Mutating a nanobody against mouse Wdr54

The target is mouse WD repeat-containing protein 54 (Wdr54): MFRRERSIPLRSSAAALSNNLSVLQLPARDLTHFGVVHGPSAQLLSAAPEGVPLAQRQLHVKEGAGVSPPLITQVHWCVLPFRVLLVLTSHRGIQMYESDGSVMVYWHALDSGDASSVQAMFARGIAASVHFICVGTCSGRVLVFDIPAKGPNIVLSEELAGHQTPITDIATERAQGQDGVADMVTADDSGVLCVWRSGPEFTLLTRIPGFGVPCPSVQLWQGIVAAGYGNGQVRLYDASTGALHVQISAHARTISALDLAPEVGKLLSAAEDTFVHIWKLNRNPESGSIEVEHCHGECISDTQVCGARFCDPLGSSFAVTGYDLAEILRFGTV

The starting nanobody, numbered sequentially along its chain, is: EVQLLESGGGEVQPGGSLRLSCAASGFTFSSYDISWYRQAPGKQREWVSTIRSGGYTNYAESVKGRFTISRDNAKNTLYLQMSSLRAEDTAVYYCAAYSDYWSLSYDYWGQGTLVTVKP

This is the structural model for those sequences.
């Protein structure tokens, strides 16, 4: 059972964006880092488990000559085998920082510096896959950056074509990894999902067609694709076959966040209907079918949820951001 | 130049008590968060307890209620009072320090002190 705990104050409220809460869990340090977006700024917070803020920092959209508005879409800590980078996506491009946000190590501008171009451009969707960082774009292309173990020599090594509408979210396999292999799922505004396998070139393994509803948030765990949709459904697919195993009418409105506690197989869903639900995922050992059990429901009064994340690998605590809410709400088990 | 030196380890019977110390030098001790870690033979190093520069303490579930962390900033010394010791507490105990909450690793580590709880 979860109970409300001490909230963490924000300098600026959370913007109404899906997946507007990023968490870096540091259980060996007894710390959690949080990232929240409002307009041109991302607020970073480091906090103790009891919710006491210990440090804060702000990042801003890069100043430049482009015509795009200075609006951030996401911030995310990308954990790579030898390195952690903090990635910020915006209408102006992609900014990559050292994990503490103090030093920008890479900048990728979107092609919008031409005065004749008035088309809105943006990046959205961020995930680490082995030594790569993958970032979605509004065209449906996914940019793959090859990340060196040290230094700023980051290279755009590949572009993935599998989507025809803007990327909404990207997630990599959350289960303890197989040696050198990481699967990744990408989602778009039409509800199409693509499952990829990393390598010298990324290989498309599975394409799951949409059904006319956007998919704002996805997760991948033990070959299970969990997808949260604009109609409030959670769907669970087999990543290798694309087969739909479970369809849950989990929420009354758009799902804005999914997260996973990989050590225990718990899925968190959160939506504009002001609810957060926690589910337990399993595979039937005899049939291989994906199964789900409802564990907990939490009503976040008077707030459209923008982001929700577990704060530990066992899923014993989670945090929530809401539209125009100037604090991060926290919940923990008794 | 920076040094963390653990002491106070030894052999103890189950249910017994020990007090570990970690003497610090070469940095401004009062500004750092300090933690105890332990590593049992053949296992990964695990977090035991942290005391922050502001005095907050926290403990791993396996030791909560049995271990007490404290610090004396005037003596630049960290302590771990261990009681109700169990065989599973047998490990080399390390202290570690950091001042930058954004850092992914501790700035400094000690060499460790062995605690053996006889079965």
């Amino acid at each position: 059972m979860f109970r409300r705990e001490r909230s963490i104050p924000l300098r600026s409220s959370a913007a109404a964006l899906s997946n507007n809460l990023s968490v870096l869990q540091l259980p060996a340090r007894d710390l959690t880092h949080f990232g929240v977006v409002h307009g041109p700024s991302a607020q970073l917070l480091s906090a103790a488990p009891e919710g006491v803020p210990l440090a804060q920092r702000q990042l801003h959209v890069k100043e430049g000559a482009g015509v795009s508005p200075p609006l951030i879409t996401q911030v995310h800590w990308c954990v790579l085998p030898f390195r952690v980078l903090l990635v910020l996506t915006s209408h102006r491009g992609i900014q990559m920082y050292e994990s503490d946000g103090s030093v920008m190590v890479y900048w990728h501008a979107l092609d919008s510096g031409d005065a004749s171009s008035v088309q809105a451009m943006f990046a959205r969707g961020i995930a680490a896959s082995v030594h790569f960082i993958c970032v979605g774009t509004c065209s449906g292309r996914v940019l793959v950056f090859d990340i060196p173990a040290k230094g700023p020599n980051i290279v755009l090594s590949e572009e993935l074509a599998g989507h025809q509408t803007p990327i909404t979210d990207i997630a990599t396999e959350r289960a303890q990894g197989q040696d050198g292999v990481a699967d990744m799922v990408t989602a778009d505004d039409s509800g199409v999902l693509c499952v990829w396998r990393s390598g010298p070139e990324f290989t498309l393994l599975t394409r799951i067609p949409g059904f006319g509803v956007p998919c704002p948030s996805v997760q991948l765990w033990q070959g299970i694709v969990a997808a949260g949709y604009g109609n409030g459904q959670v769907r669970l697919y087999d990543a290798s076959t694309g087969a739909l195993h479970v369809q849950i009418s989990a929420h009354a409105r758009t799902i804005s966040a999914l997260d996973l506690a990989p050590e225990v197989g718990k899925l968190l869903s959160a939506a504009e209907d002001t609810f957060v639900h926690i589910w337990k995922l399993n595979r039937n050992p005899e049939s291989g079918s994906i199964e789900v059990e409802h564990c907990h429901g939490e009503c976040i009064s008077d707030t459209q949820v923008c982001g929700a994340r577990f704060c530990d690998p066992l899923g014993s605590s989670f945090a929530v951001t809401g539209y125009d809410l100037a604090e991060i709400l926290r919940f923990g088990t008794v | 130049e920076v040094q963390l030196l653990e002491s106070g380890g030894g052999e103890v019977q189950p249910g017994g008590s020990l007090r570990l110390s970690c003497a610090a030098s070469g940095f401004t001790f009062s500004s750092y968060d300090i933690s105890w870690y332990r590593q049992a033979p053949g296992k990964q190093r695990e977090w035991v307890s942290t005391i922050r520069s502001g005095g907050y303490t926290n403990y791993a579930e396996s030791v909560k209620g049995r271990f007490t962390i404290s610090r004396d900033n005037a003596k630049n010394t960290l302590y771990l009072q261990m009681s109700s010791l169990r065989a599973e507490d047998t490990a080399v105990y390390y202290c570690a320090a950091y001042s930058d909450y954004w850092s992914l690793s501790y700035d400094y580590w000690g060499q460790g002190t062995l605690v053996t709880v006889k079965p």

Every structure and change in binding described here is a computer prediction, with nothing measured at the bench.

1. We begin with two binder mutations, Y56S in CDR2 and S105G in CDR3. The starting nanobody cannot be placed reliably on the target, so neither old residue has contacts we can trust. Predicted binding stays just as poor, and the starting design remains our baseline. Trimming these two side chains leaves the pose unresolved.

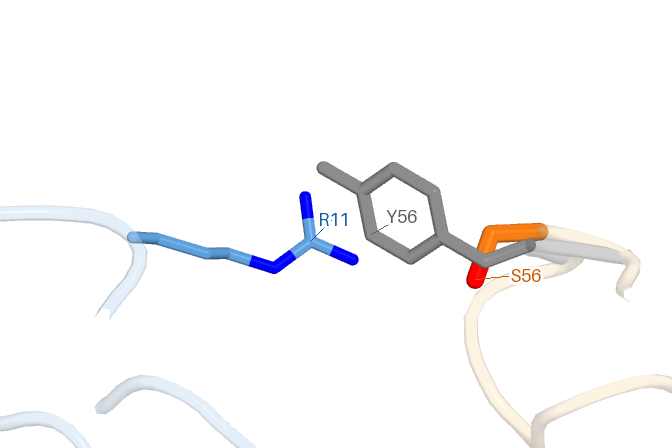
Y56S near target R11, with the old binder laid onto the new pose; close-ups show the old side chain in gray, the new one in orange and target residues in blue. Throughout, dashed lines are the polar contacts of just the one model drawn; a bond that most other predictions lack is treated as absent in the text.

2. Now take A97K and S99P, both in CDR3, again with no dependable contacts to start from. The pair is predicted to improve binding and becomes the baseline. A pose emerges, although neither new residue touches the target consistently. Proline restricts the backbone and lysine adds bulk and charge at the loop's base, so the effect may come through loop shape. We cannot separate their contributions.

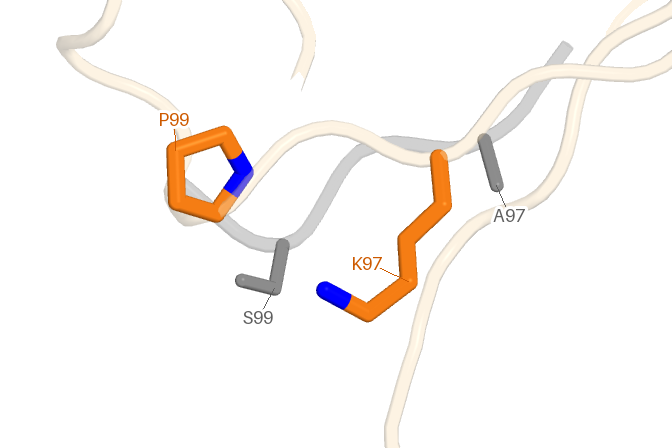
A97K and S99P, with no target residue close enough to be drawn.

3. This variant combines Y56R, K97R and P99S. In the baseline, binder Y56 lies against target E50 and hydrogen-bonds to it, while K97 and P99 have no regular partner. The predicted effect is strongly negative, and we keep the baseline. The nanobody loses its defined pose, leaving no contacts to tell us which mutation is responsible.

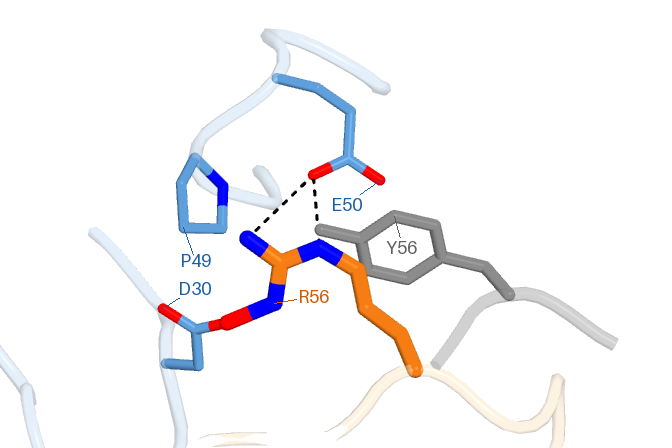
Y56R with target D30, P49 and E50.

4. Here Y56R comes with K97A, replacing the tyrosine that meets target E50 and a lysine with no lasting contact. This is predicted to impair binding severely, so the baseline stands. Once more, no reliable pose is found, even with the binder's P99 retained. That proline evidently cannot hold the arrangement by itself, but either mutation, or both, could cause the loss.

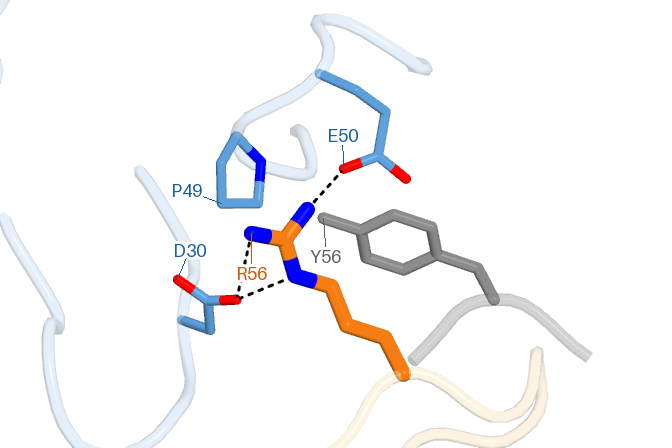
Y56R beside target D30, P49 and E50.

5. Four mutations now arrive together: D33E in CDR1, Y56R in CDR2, and K97R and Y106T in CDR3. Of the old residues, only Y56 engages the target steadily, at E50. The predicted effect is large and positive, and all four enter the baseline. Binder E33 rests against target R29 and forms a salt bridge with it. Binder R56 makes salt bridges to target D30 and E50 and touches P49, while positions 97 and 106 still lack steady partners.

The surroundings shift too. Binder R52 and N58 gain hydrogen bonds to the target backbone at R29 and P27, respectively. Binder Y37 releases target A28, and W47 and N58 let go of target D30. Charge matching is a plausible explanation, since glutamate reaches farther than aspartate and arginine suits an acidic patch. Still, no mutation is isolated, and Y56R also appeared in two very poor variants, so context seems to matter.

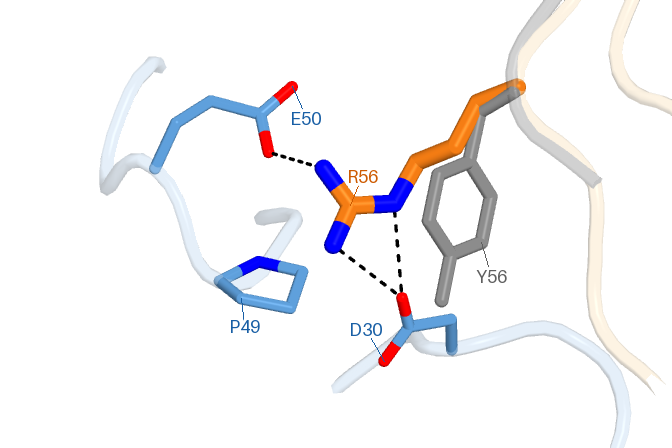
Y56R with target D30, P49 and E50, the old binder laid onto the new pose.

6. Consider S53R and R56H in CDR2, together with P99S. Binder R56 holds target D30, P49 and E50, whereas S53 and P99 make no persistent contact. Predicted binding is essentially unchanged, and the baseline stays. Binder H56 hydrogen-bonds to target D30, and the other new residues find no steady partner. This suggests that a polar contact at position 56 can stand in for the salt bridges.

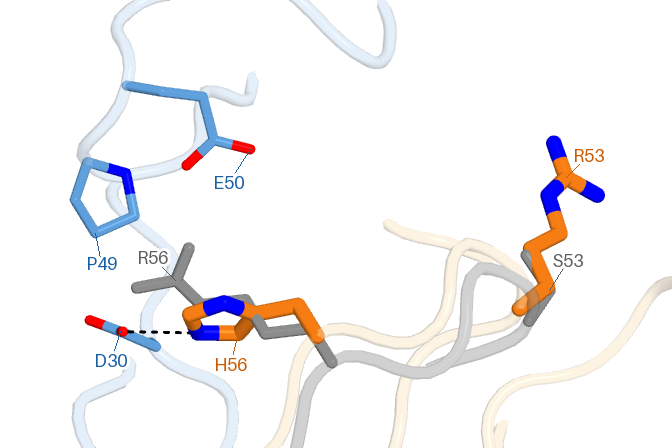
R56H and S53R with target D30, P49 and E50.

7. What about R56K with P99S? We are replacing the same arginine, which touches target D30, P49 and E50, and the same unengaged proline. The variant is predicted to impair binding slightly and is set aside. Lysine keeps both salt bridges but loses the contact with target P49, and binder S99 stays unengaged. The lost packing might account for the small cost, although this variant does not isolate it.

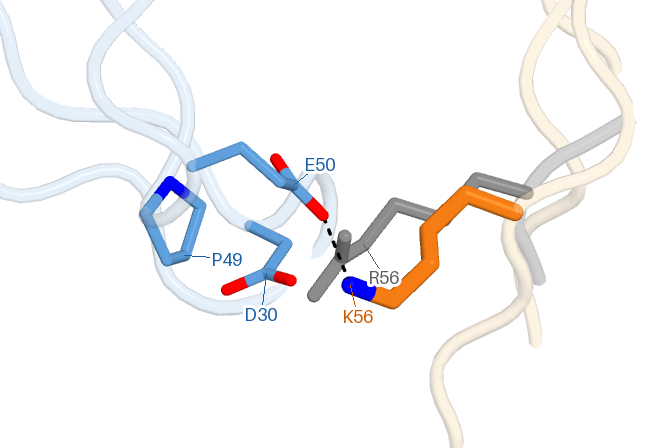
R56K with target D30, P49 and E50.

8. We turn to T50H in CDR2 and T106M in CDR3. Binder T50 hydrogen-bonds to the backbone of target A28, and T106 has no stable contact. The predicted effect is positive, and both mutations are carried forward. Binder H50 now lies against target R29, and binder R52 gains a salt bridge to target E50. M106 makes no consistent contact. A flat histidine ring may suit the surface of that target arginine, though we cannot exclude an indirect contribution from the methionine.

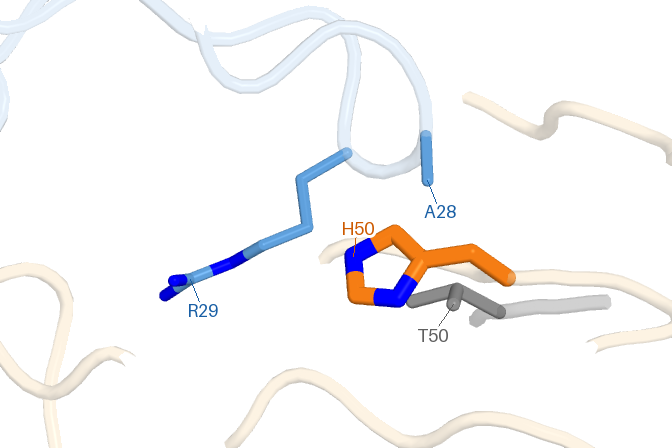
T50H with target A28 and R29.

9. Y98L is a single mutation in CDR3, where the tyrosine presses against target R29. It is predicted to impair binding sharply, so the tyrosine stays. Leucine still touches R29, but the salt bridges from binder E33 to target R29 and from binder R52 to target E50 disappear. Binder N58 loses its hydrogen bond to target P27, and both N58 and H50 pick up contacts with target D30. The aromatic side chain probably helps align the surrounding polar network in a way that leucine cannot.

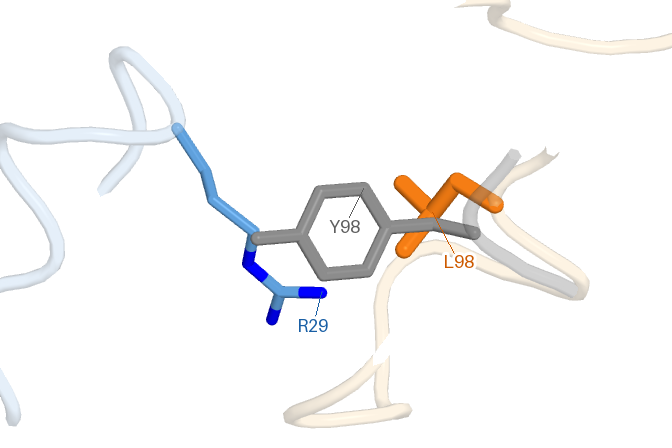
Y98L with target R29.

10. Now we see P99S alone, at a CDR3 position with no sustained target contact. The predicted effect is neutral, and the baseline keeps its proline. Serine finds no partner either. Whatever proline may have contributed earlier, its rigidity appears unnecessary in this background.

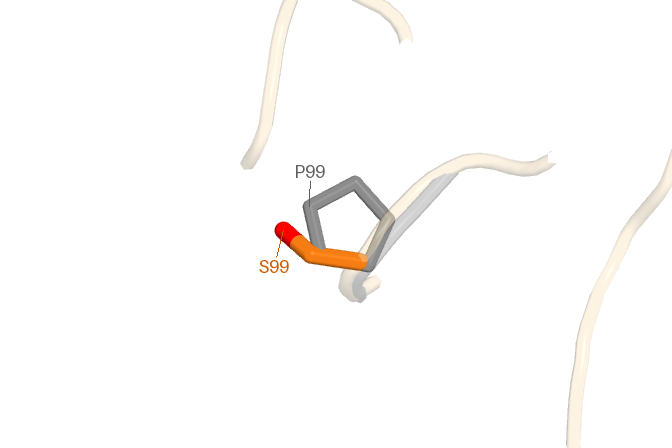
P99S, with no target residue near enough to be shown.

11. This variant pairs P99S with S105E, changing two CDR3 residues that have no regular hold on the target. Together they are predicted to impair binding, and neither is kept. The new residues make no steady contacts themselves, but binder R56 loses its salt bridge to target D30, while binder Y101 gains a contact with target L31. Since P99S alone was neutral, suspicion falls on S105E or the combination. The contacts do not show how the glutamate would cause this.

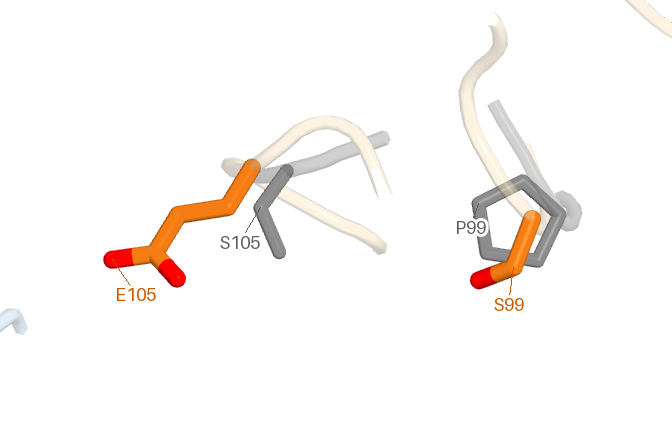
P99S and S105E, with no target residue within drawing range.

12. Next comes R56H by itself. In the current baseline, this arginine forms a salt bridge with target D30. Predicted binding hardly moves, so the baseline is retained. The histidine sits against target E50 and hydrogen-bonds to it. Meanwhile, binder R52 gains a salt bridge to target D30, and binder Y101 reaches target A55. The nearby R52 may be compensating for the lost charge pair.

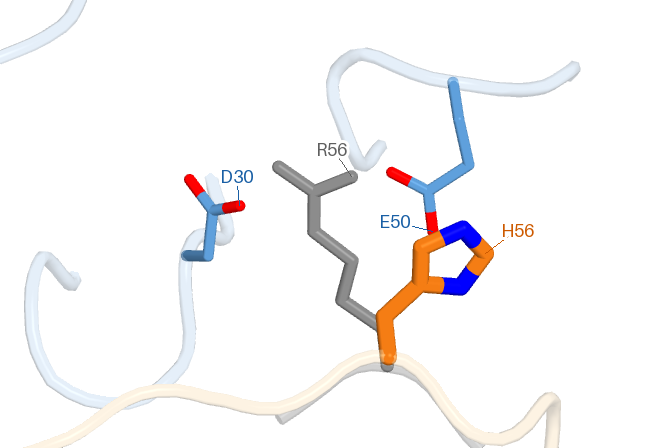
R56H with target D30 and E50.

13. Here R56H is joined by S103A in CDR3. Binder R56 pairs with target D30, and S103 uses its backbone to hydrogen-bond to target R29. The predicted effect is slightly positive, making this the new baseline. Binder H56 both touches and hydrogen-bonds to target D30, while A103 preserves the backbone bond, which needs no serine hydroxyl. Because R56H alone changed little, the small gain probably involves alanine, alone or with histidine. Its unchanged contact offers no clear reason why.

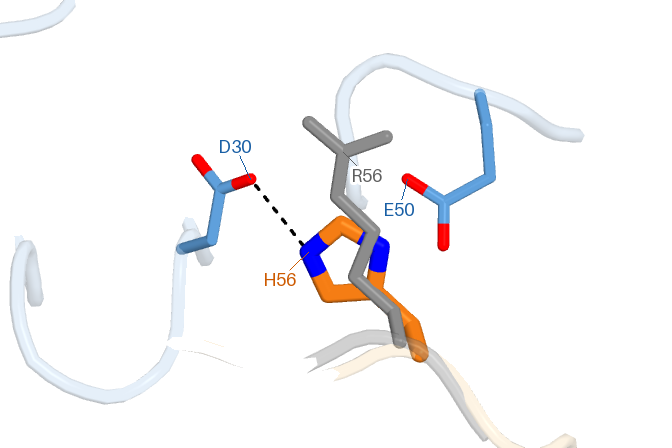
R56H beside target D30 and E50.

14. Y98T and Y101D replace two CDR3 tyrosines. Binder Y98 lies against target R29, while Y101 touches target L54 and hydrogen-bonds to R29 through its own backbone. The predicted effect is strongly negative, and the baseline holds. T98 still touches R29 and D101 still touches L54, but the backbone bond moves to target S46. Binder H50 slips from target R29 to D30, H56 loses its hydrogen bond to D30, and W47 gains one to the backbone of target A28. Binder R52 loses its salt bridge to target E50 and ends up near the like-charged R29. As with Y98L, losing the ring at position 98 may disorganize the site, though the added aspartate could share the blame.

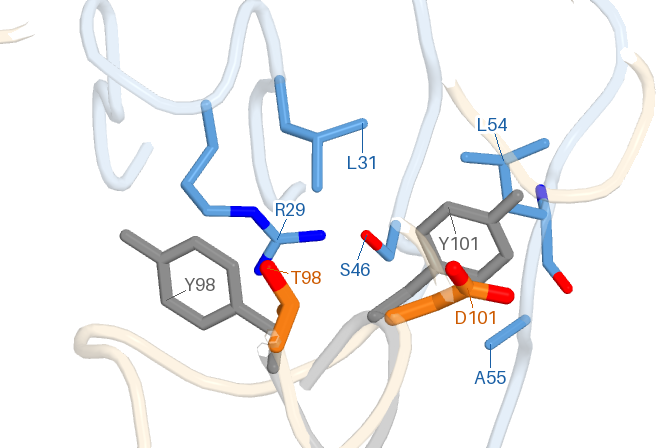
Y101D and Y98T with target R29, L31, S46, L54 and A55.

The best design overall is variant 13, which differs from the start by D33E, T50H, Y56H, A97R, S99P, S103A and Y106M. It is predicted to bind far better than the starting nanobody, with a confidently modelled interface.

Its sequence is: EVQLLESGGGEVQPGGSLRLSCAASGFTFSSYEISWYRQAPGKQREWVSHIRSGGHTNYAESVKGRFTISRDNAKNTLYLQMSSLRAEDTAVYYCARYPDYWALSMDYWGQGTLVTVKP

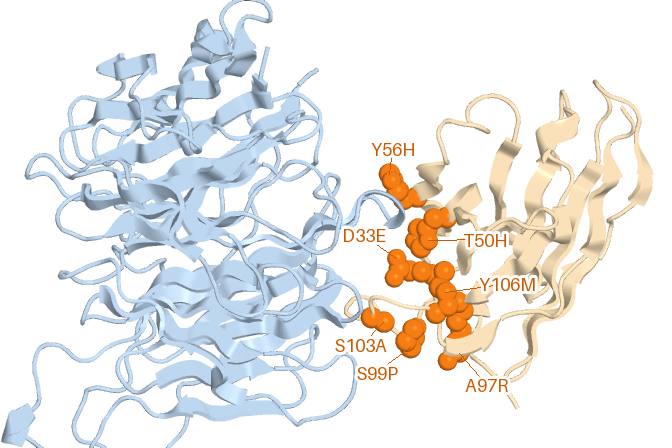
The whole final complex, with the target in pale blue, the binder in pale orange and side chains that differ from the start as orange spheres.

So what does Wdr54 want from a binder? The predictions favor surrounding target R29, in the helical stretch from P27 to R29. The binder offers it an acidic side chain at E33, rings at H50 and Y98, and backbone hydrogen bonds from D100, Y101 and A103. Alongside, binder N58 hydrogen-bonds to the backbone of target P27 and A28, and framework W47 rests against A28.

For the acidic target residues D30 and E50, the predictions favor hydrogen-bond donors and some positive charge in CDR2. Binder R52 supplies a salt bridge and bonds to the target backbone. Position 56 accepts histidine or arginine about equally, with lysine perhaps a little behind.

Large hydrophobic CDR3 residues complete the modelled interface. Binder Y101 meets target L54, and binder W102 spreads across target H33, L44 to S46, A55 to R57 and D100. Binder L104 contacts target L24, L26, V84 and S99. The binder's W47, R52, N58, W102 and L104 were never mutated, so their roles rest on contacts alone.

The predictions argue against replacing the binder's aromatic Y98 with a smaller, nonaromatic residue, even one that still touches target R29. Less certainly, they disfavor acidic side chains at binder positions 101 and 105. Above all, they favor keeping the packing and charge pairing around target R29 intact.